Designing a nanobody against ClpS

The target is the ATP-dependent Clp protease adapter protein ClpS from Verrucomicrobiota.

Target sequence: MAFDNASSTLSSPLLEEKTELDEQLGTPWKVIVLNDPVNLMNYVVMVFKKVFGYNDTKATKHMMEVHEQGKSVLWVGEREQAENYAYQLQRWRLQTILEKDD

Starting nanobody, numbered sequentially: QVQLVESGGGLVQAGGSLRLSCAASGSISNFFFMGWYRQAPGKQRELVAVISSSGRTFYADSVEGRSTISSDNAKNTVYLQLSSLKPEDTAVYYCNALALGVEDPDDPEDYWGQGTQVTVSS

The two are predicted to dock like this:
């Protein structure tokens, strides 16, 4: 008669789960808008309100960062949503890049 | 709805000039931008020049110094003047405009013309 299952429950579901969680929690992505010579300030504010749902104050702050500092980080988060925001901003003809934050 | 019709293309010798026109069937003041793109055989469409509703302009590096974009709101027309033309400027030139989306104003809408051929012979 054989039994046995010896004891080794040494497999590591936690490791697989950590790997999946690490992929889900991976490095945040920054959605960055760059200054350009064509776009008017009020146009840029309008786009930030439409794409991100920002109020006038927040949208204007980001627009002023773009104008004065040459760029602004509009949003930070998961890769898939950052790619979606970048796509939307580019449809409005804003110069947009994504950077991994690390 | 709004239609864009290009004209002014044709055959020109290298070093020559052309003026492209884009006539809109409606008021161009309703667009955020109007501009010109071009597509050479086997290449992707690329920006040539753009003018905003306020009159600010931008030019691709490949045509900067050799091109001028302008608008005439009374005629609802945008012009692209090309000079010092080179064989690599050979392409179909498309007029484009960007406006609020008709069904969803939070989603912009592009309008495109049918294109006009520019051929630069050496």
């Amino acid at each position: 008669m054989a039994f046995d299952n010896a004891s080794s429950t040494l497999s590591s579901p936690l490791l697989e789960e950590k790997t999946e969680l690490d992929e889900q929690l991976g490095t945040p992505w920054k959605v960055i808008v760059l200054n350009d010579p064509v776009n008017l300030m009020n146009y840029v504010v309008m786009v930030f309100k439409k794409v991100f749902g920002y109020n006038d104050t927040k949208a204007t702050k980001h627009m002023m960062e773009v104008h004065e500092q040459g760029k602004s980080v509009l949003w930070v988060g998961e890769r898939e949503q950052a790619e979606n925001y970048a796509y939307q901003l580019q449809r409005w003809r804003l110069q947009t890049i994504l950077e991994k934050d690390d | 709805q709004v239609q864009l019709v290009e004209s002014g293309g044709g055959l020109v010798q290298a070093g020559g000039s052309l003026r492209l026109s884009c006539a809109a069937s409606g008021s161009i003041s309703n667009f955020f931008f109007m501009g010109w793109y071009r597509q050479a055989p086997g290449k992707q469409r690329e920006l040539v020049a753009v003018i905003s509703s306020s009159g600010r302009t931008f030019y691709a590096d490949s045509v900067e110094g050799r091109s001028t974009i302008s608008s005439d709101n009374a005629k609802n027309t945008v012009y692209l003047q090309l000079s010092s033309l080179k064989p690599e400027d050979t392409a179909v030139y498309y007029c484009n405009a960007l406006a609020l989306g008709v069904e969803d104003p939070d989603d912009p809408e592009d309008y495109w013309g049918q294109g006009t051929q520019v051929t630069v012979s050496s």

All structures and binding changes here are computed predictions, not measurements.

1. In the binder's CDR3, the Pro105 backbone hydrogen-bonds to target Lys50, and Asp106 forms a salt bridge with that lysine. What does Pro105Glu/Asp106Glu do to binding? Prediction: a reduction, so the starting design remains the baseline. No reliable pose emerges. Both glutamates could complement a lysine, but losing proline's rigidity or lengthening the acid may spoil the fit.

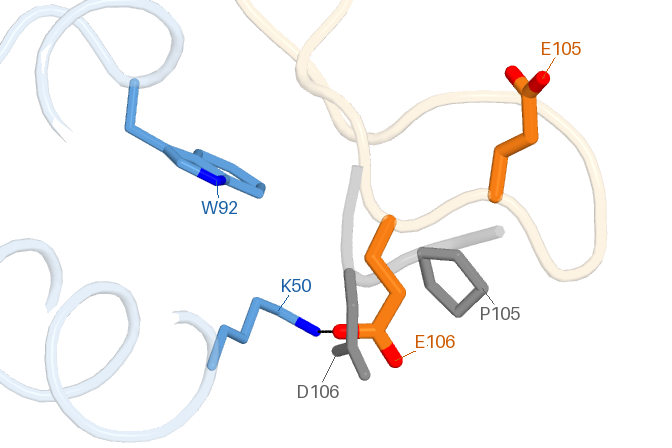
Pro105Glu/Asp106Glu near target Lys50 and Trp92, with old side chains gray, new ones orange and target residues blue. Each close-up shows one of several predicted models, with close polar atoms joined by dashes; the text follows the consensus of the predictions, so the two can differ.

2. Binder Leu98 rests against target Trp92 and Arg93, while Pro108 lies against Arg91 and Trp92 and hydrogen-bonds to Arg91 through its backbone. Does Leu98Met/Pro108Ile improve on the baseline? Prediction: no, it is a step backward. The pose is uncertain. Both swaps stay hydrophobic, suggesting that shape matters here too.

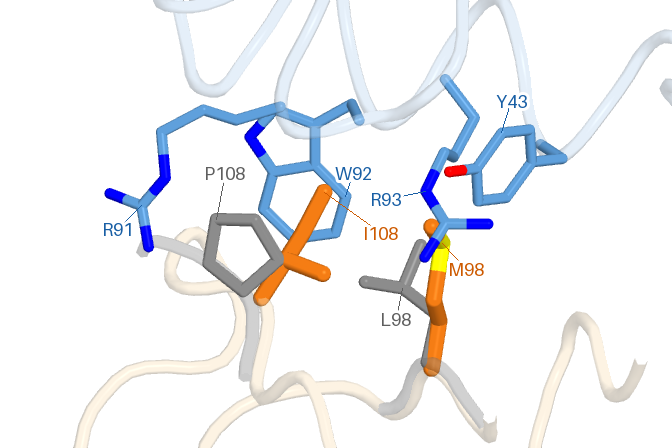
Leu98Met/Pro108Ile overlaid on the baseline pose, near target Arg91, Trp92 and Arg93.

3. Arg56 in CDR2 lies along target Val38 and Leu40, and Pro105 bonds to target Lys50. Is Arg56Ser/Pro105Ile tighter, looser or the same? Prediction: looser. The binder cannot be placed reliably. Serine lacks arginine's reach and isoleucine lacks proline's ring, so either could be responsible.

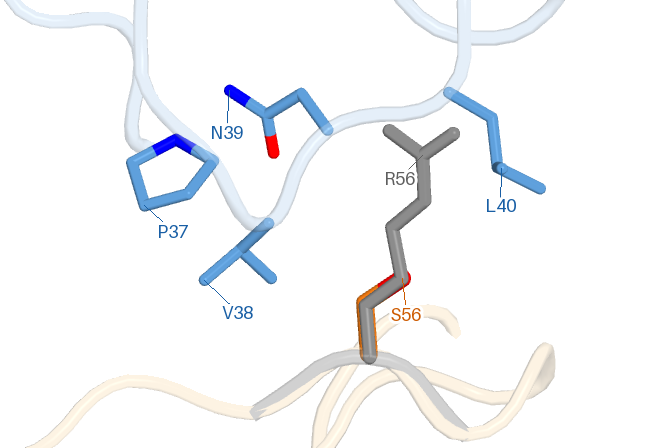
Arg56Ser overlaid on the baseline pose, near target Val38 and Leu40.

4. Ser52 and Thr57 in CDR2 only graze target Val38. Should Ser52Ile/Thr57Phe raise affinity? Prediction: no, a decrease is expected. No dependable pose results. Larger hydrophobic groups might cover a valine, but here they may crowd the loop.

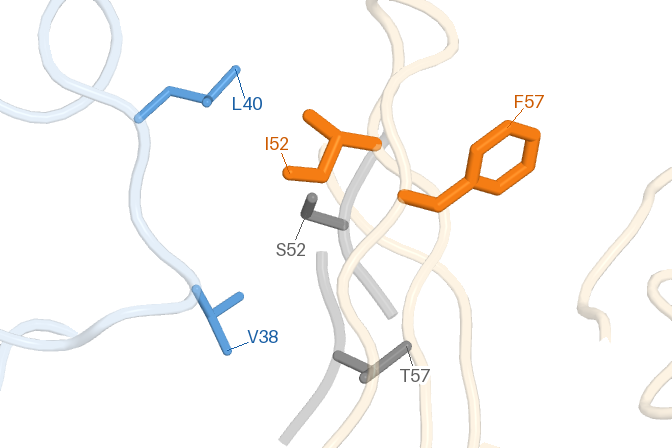
Ser52Ile/Thr57Phe near target Val38 and Leu40.

5. At the same positions beside target Val38, does Ser52Tyr/Thr57Ser make a better or worse binder? Prediction: a worse one. Placement is again uncertain. Both rounds enlarge binder residue 52, hinting at limited room, though neither tests it alone.

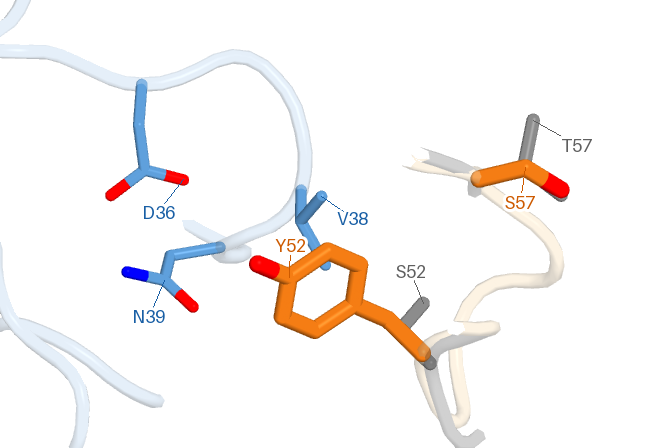
Ser52Tyr/Thr57Ser overlaid on the baseline pose, near target Asp36, Val38 and Asn39.

6. Phe58 in CDR2 covers target Pro37 and Val38, while Ala99 in CDR3 has no lasting target contact. How does binding respond to Phe58Lys/Ala99Gly? Prediction: it improves, and this becomes the baseline. Lys58 keeps the Val38 contact and forms a salt bridge with target Asp36, although binder Asp106 loses its packing against target Lys50. Lysine's hydrocarbon stem and charged tip plausibly suit a valine near an acid, but the glycine may also contribute.

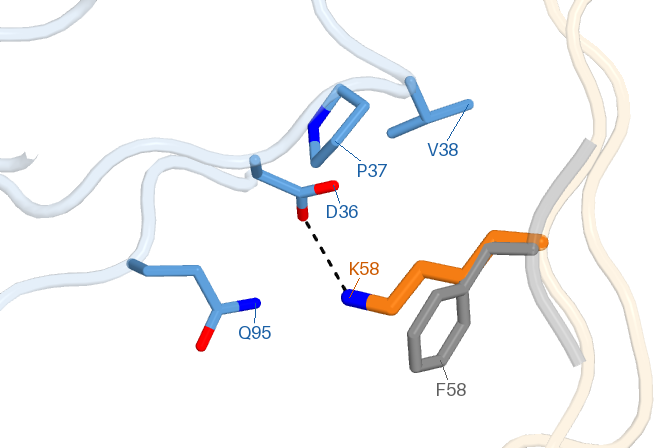
Phe58Lys near target Asp36, Pro37 and Val38.

7. Binder Asp107 forms a salt bridge with target Arg91, and Pro108 sits against Arg91 and Trp92. Is Asp107Gln/Pro108Asp an improvement? Prediction: no, it is a large step backward. No trustworthy pose is found. Moving the charge along the loop probably sacrifices both the ion pair and proline's fit against tryptophan.

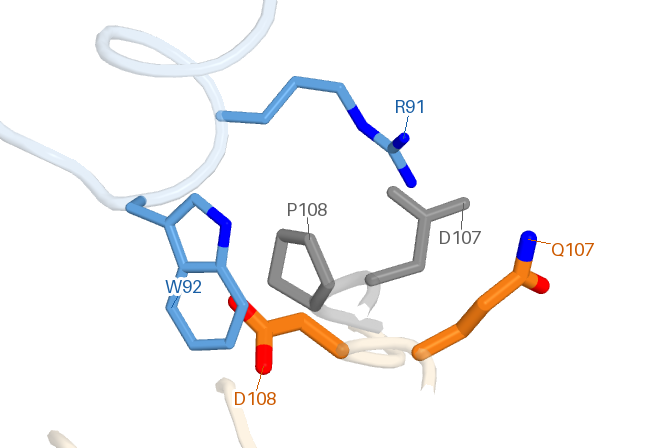
Asp107Gln/Pro108Asp overlaid on the baseline pose, near target Arg91 and Trp92.

8. Binder Leu98 contacts target Trp92 and Arg93, and Asp110 pairs with that arginine. What is the verdict on Leu98Asp/Asp110Ala? Prediction: much looser. The pose is unresolved. An acid at 98 apparently cannot make up for removing both a hydrophobic contact and the existing salt bridge.

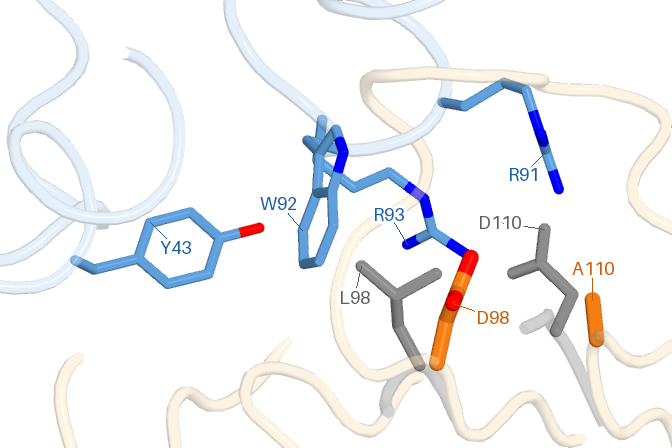
Leu98Asp/Asp110Ala overlaid on the baseline pose, near target Trp92 and Arg93.

9. Phe33 in CDR1 nestles against target Val38 and Tyr43. Binder Arg56 touches Val38 and Leu40 and, in this baseline, hydrogen-bonds to the target backbone at Pro37 and Asn39. Is Phe33Tyr/Arg56Val expected to increase affinity? Prediction: no, a large decrease is expected. The binder finds no convincing placement. Valine cannot make arginine's side-chain hydrogen bonds, and tyrosine's hydroxyl may be awkward to bury.

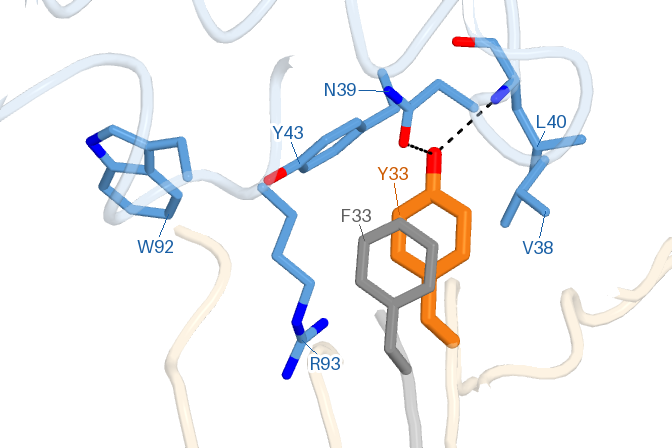
Phe33Tyr near target Val38 and Tyr43.

10. With Phe33 against target Val38 and Tyr43, and Thr57 brushing Val38, is Phe33Ile/Thr57Ser better or worse? Prediction: worse. Ile33 contacts target Arg93 instead, while Ser57 still brushes Val38. Binder Ser52 and Asp106 gain packing against target Val38 and Lys50 respectively, but Arg56 loses its bond to target Asn39. The aromatic ring probably fills its site better than isoleucine.

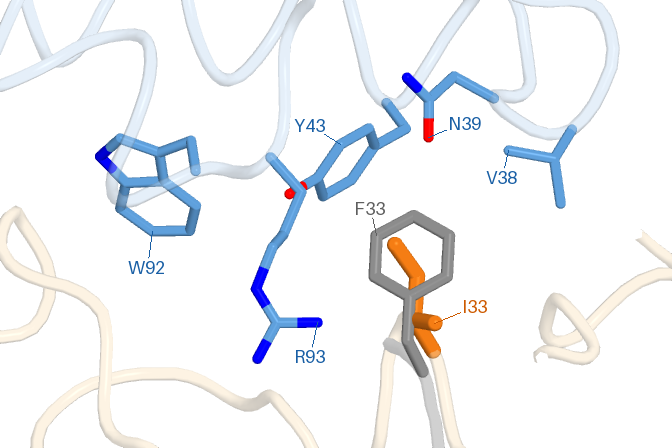
Phe33Ile near target Val38, Tyr43 and Arg93.

11. Ser54 in CDR2 leans on target Leu40, and Val102 in CDR3 makes no persistent contact. What is the outcome of Ser54Gly/Val102Pro? Prediction: an improvement, and both swaps join the baseline. Gly54 only skims Leu40, and Pro102 has no steady partner, so contacts do not explain the gain. Glycine might ease a turn, or proline might stiffen CDR3.

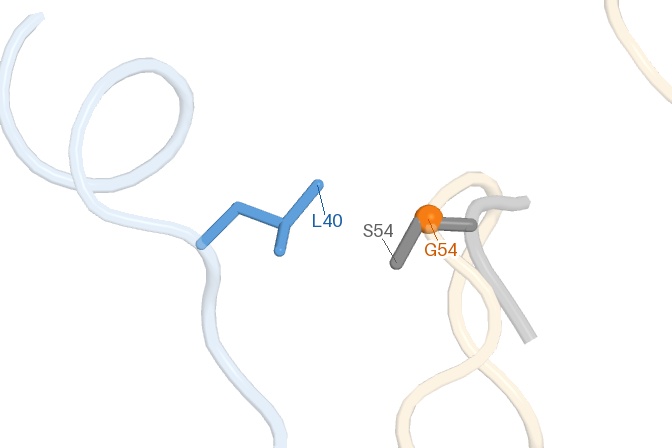
Ser54Gly beside target Leu40.

12. Ser53 in CDR2 lightly touches target Leu40, and Asp107 pairs with target Arg91. Does Ser53Asn/Asp107Glu beat the baseline? Prediction: yes, and it becomes the new baseline. Asn53 still touches lightly and Glu107 keeps the salt bridge. The longer acid may reach Arg91 more comfortably, but the unchanged contacts leave the cause open.

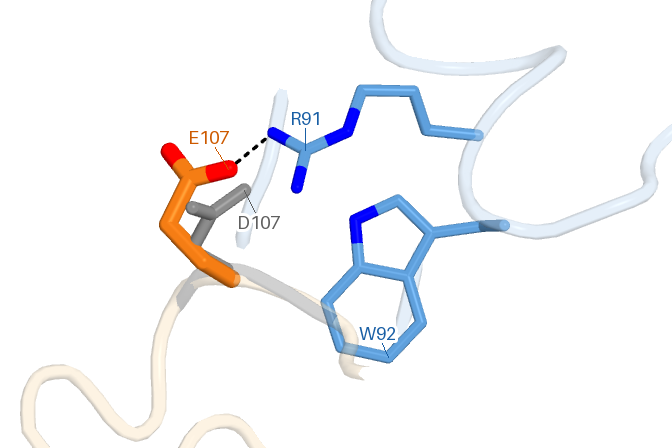
Asp107Glu near target Arg91 and Trp92.

13. Binder Asp106 and Asp110 form salt bridges with target Lys50 and Arg93 respectively. Will Asp106Asn/Asp110Leu bind more tightly, more loosely or the same? Prediction: much more loosely. No reliable pose remains. Neutralizing both acids likely costs the attraction to this positively charged surface.

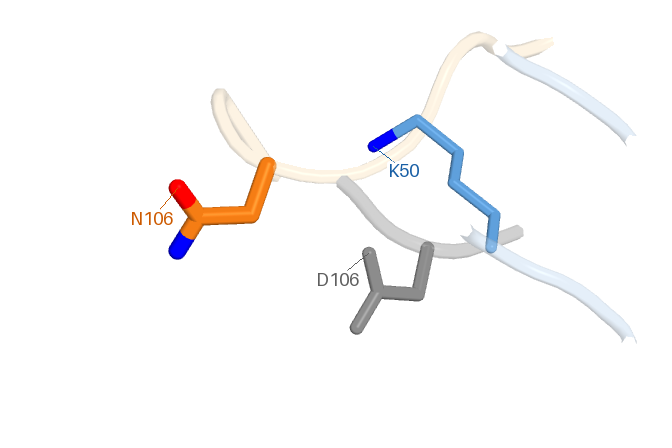
Asp106Asn overlaid on the baseline pose, beside target Lys50.

14. Binder Arg56 now bonds to the target's Pro37 backbone and lies along Val38 and Leu40, while Leu98 contacts target Arg93. Should affinity rise with Arg56Asp/Leu98Phe? Prediction: no, it should fall sharply. Phe98 reaches target Tyr43, Trp92 and Arg93, but Asp56 merely grazes target Leu40 and Asn42. Also lost are binder Phe33's contact with Val38, Lys58's bridge to Asp36 and Pro108's hydrogen bond to Arg91. The added aromatic packing seems a poor trade for this wider disruption.

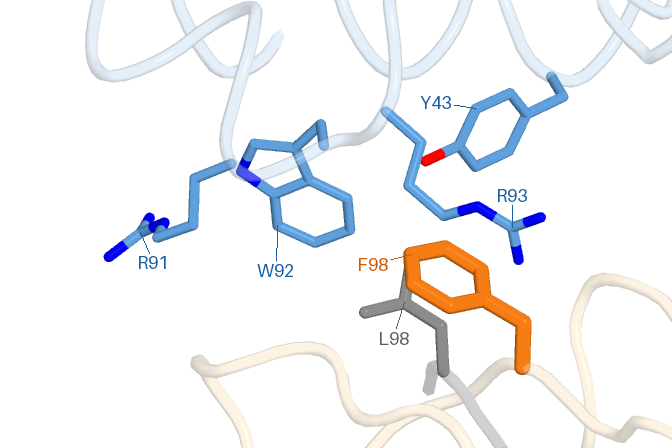
Leu98Phe near target Tyr43, Trp92 and Arg93.

15. In CDR3, Asn96 hydrogen-bonds to target Arg93, and Pro108 fits against target Arg91 and Trp92. Does Asn96Asp/Pro108Phe give a better or worse binder? Prediction: a far worse one. The pose is doubtful. Aspartate could in principle pair with arginine, so suspicion leans toward the bulky replacement for proline, without proof.

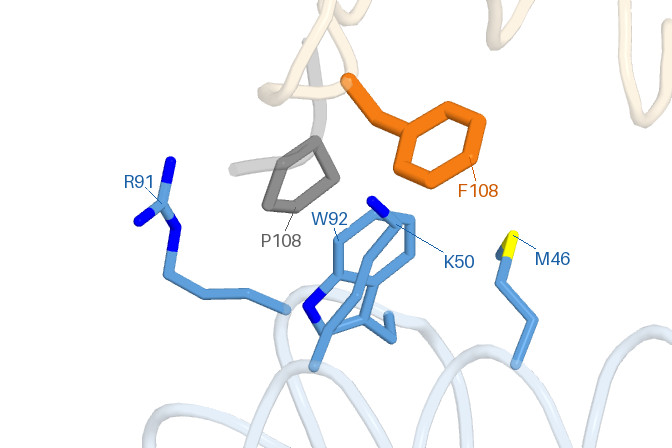
Pro108Phe overlaid on the baseline pose, near target Arg91 and Trp92.

16. Binder Leu98 adjoins target Arg93, and Pro108 adjoins target Arg91 and Trp92. What happens to binding with Leu98Ile/Pro108Glu? Prediction: a large reduction. Placement is unreliable. Hydrophobic and acidic replacements for Pro108 have alike fared poorly, suggesting that its ring shapes the loop, although each came with another swap.

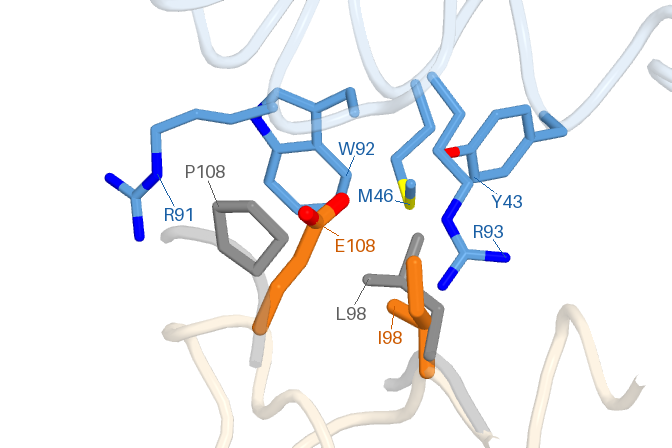
Leu98Ile/Pro108Glu overlaid on the baseline pose, near target Arg91, Trp92 and Arg93.

17. Phe32 in CDR1 meets target Tyr43, Met46 and Trp92, while Thr57 skims target Val38. Is Phe32His/Thr57Leu an advance? Prediction: no, it is a setback. His32 retains Tyr43 and Met46 but loses Trp92, and Leu57 gains no firmer contact. The smaller, more polar ring probably suits this hydrophobic patch less well.

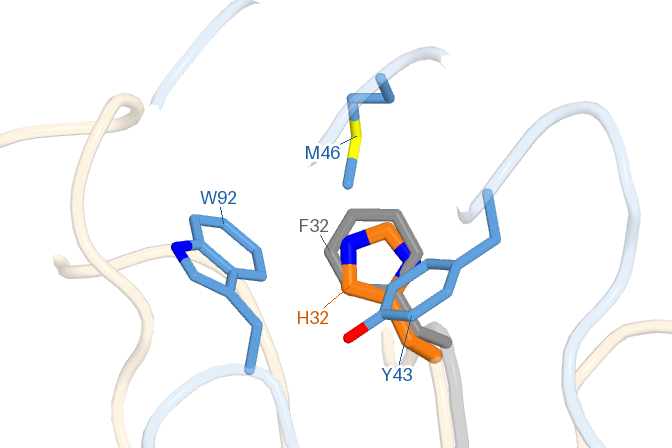
Phe32His near target Tyr43, Met46 and Trp92.

18. Binder Gly54 is in faint contact with target Leu40, and Leu98 rests against target Arg93. Is Gly54Phe/Leu98Tyr tighter, looser or unchanged? Prediction: much looser. No credible pose appears. Either ring may crowd its site, and phenylalanine also removes glycine's backbone freedom.

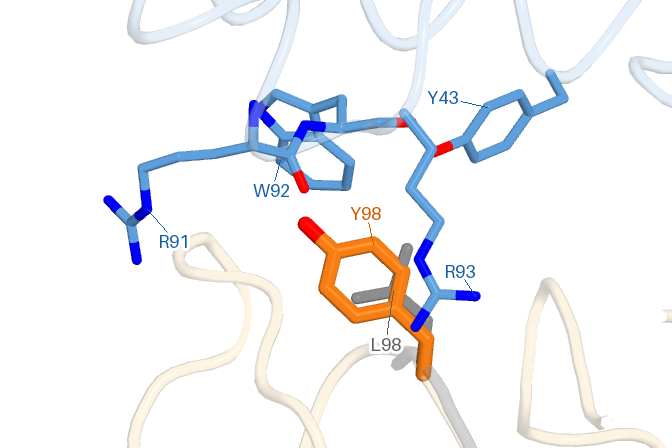
Leu98Tyr overlaid on the baseline pose, near target Tyr43, Trp92 and Arg93.

The best design is the baseline from round 12, carrying Ser53Asn/Ser54Gly/Phe58Lys/Ala99Gly/Val102Pro/Asp107Glu. It is predicted to bind far better than the start, with moderate confidence in the modelled interface.

Final sequence: QVQLVESGGGLVQAGGSLRLSCAASGSISNFFFMGWYRQAPGKQRELVAVISNGGRTKYADSVEGRSTISSDNAKNTVYLQLSSLKPEDTAVYYCNALGLGPEDPDEPEDYWGQGTQVTVSS

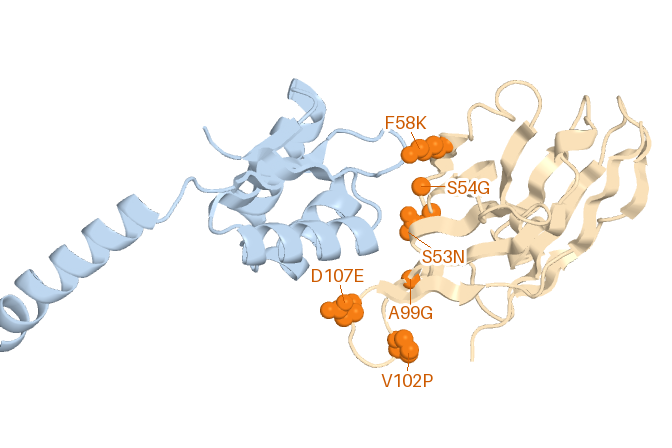
The final complex, with the target pale blue, the binder pale orange and side chains that differ from the start as orange spheres.

What does ClpS want from a binder? The predictions favor phenylalanines at binder positions 32 and 33 against the hydrophobic surface of target Val38, Tyr43, Met46 and Trp92, with Leu100 also against Trp92. For the target's Asp36 to Leu40 loop, they favor long basic side chains: Arg56 to reach its backbone and Lys58 to pair with Asp36.

In CDR3, they favor acids at 106, 107 and 110, facing target Lys50, Arg91 and Arg93 respectively. Binder Asn96 and Leu98 support the Arg93 contact, while prolines at 105 and 108 provide backbone hydrogen bonds to target Lys50 and Arg91.

They argue against neutralizing those acids, replacing those prolines or Leu98, shortening Arg56, or adding bulk at binder positions 52 and 54. Because every swap came paired with another, each single-position preference remains an inference.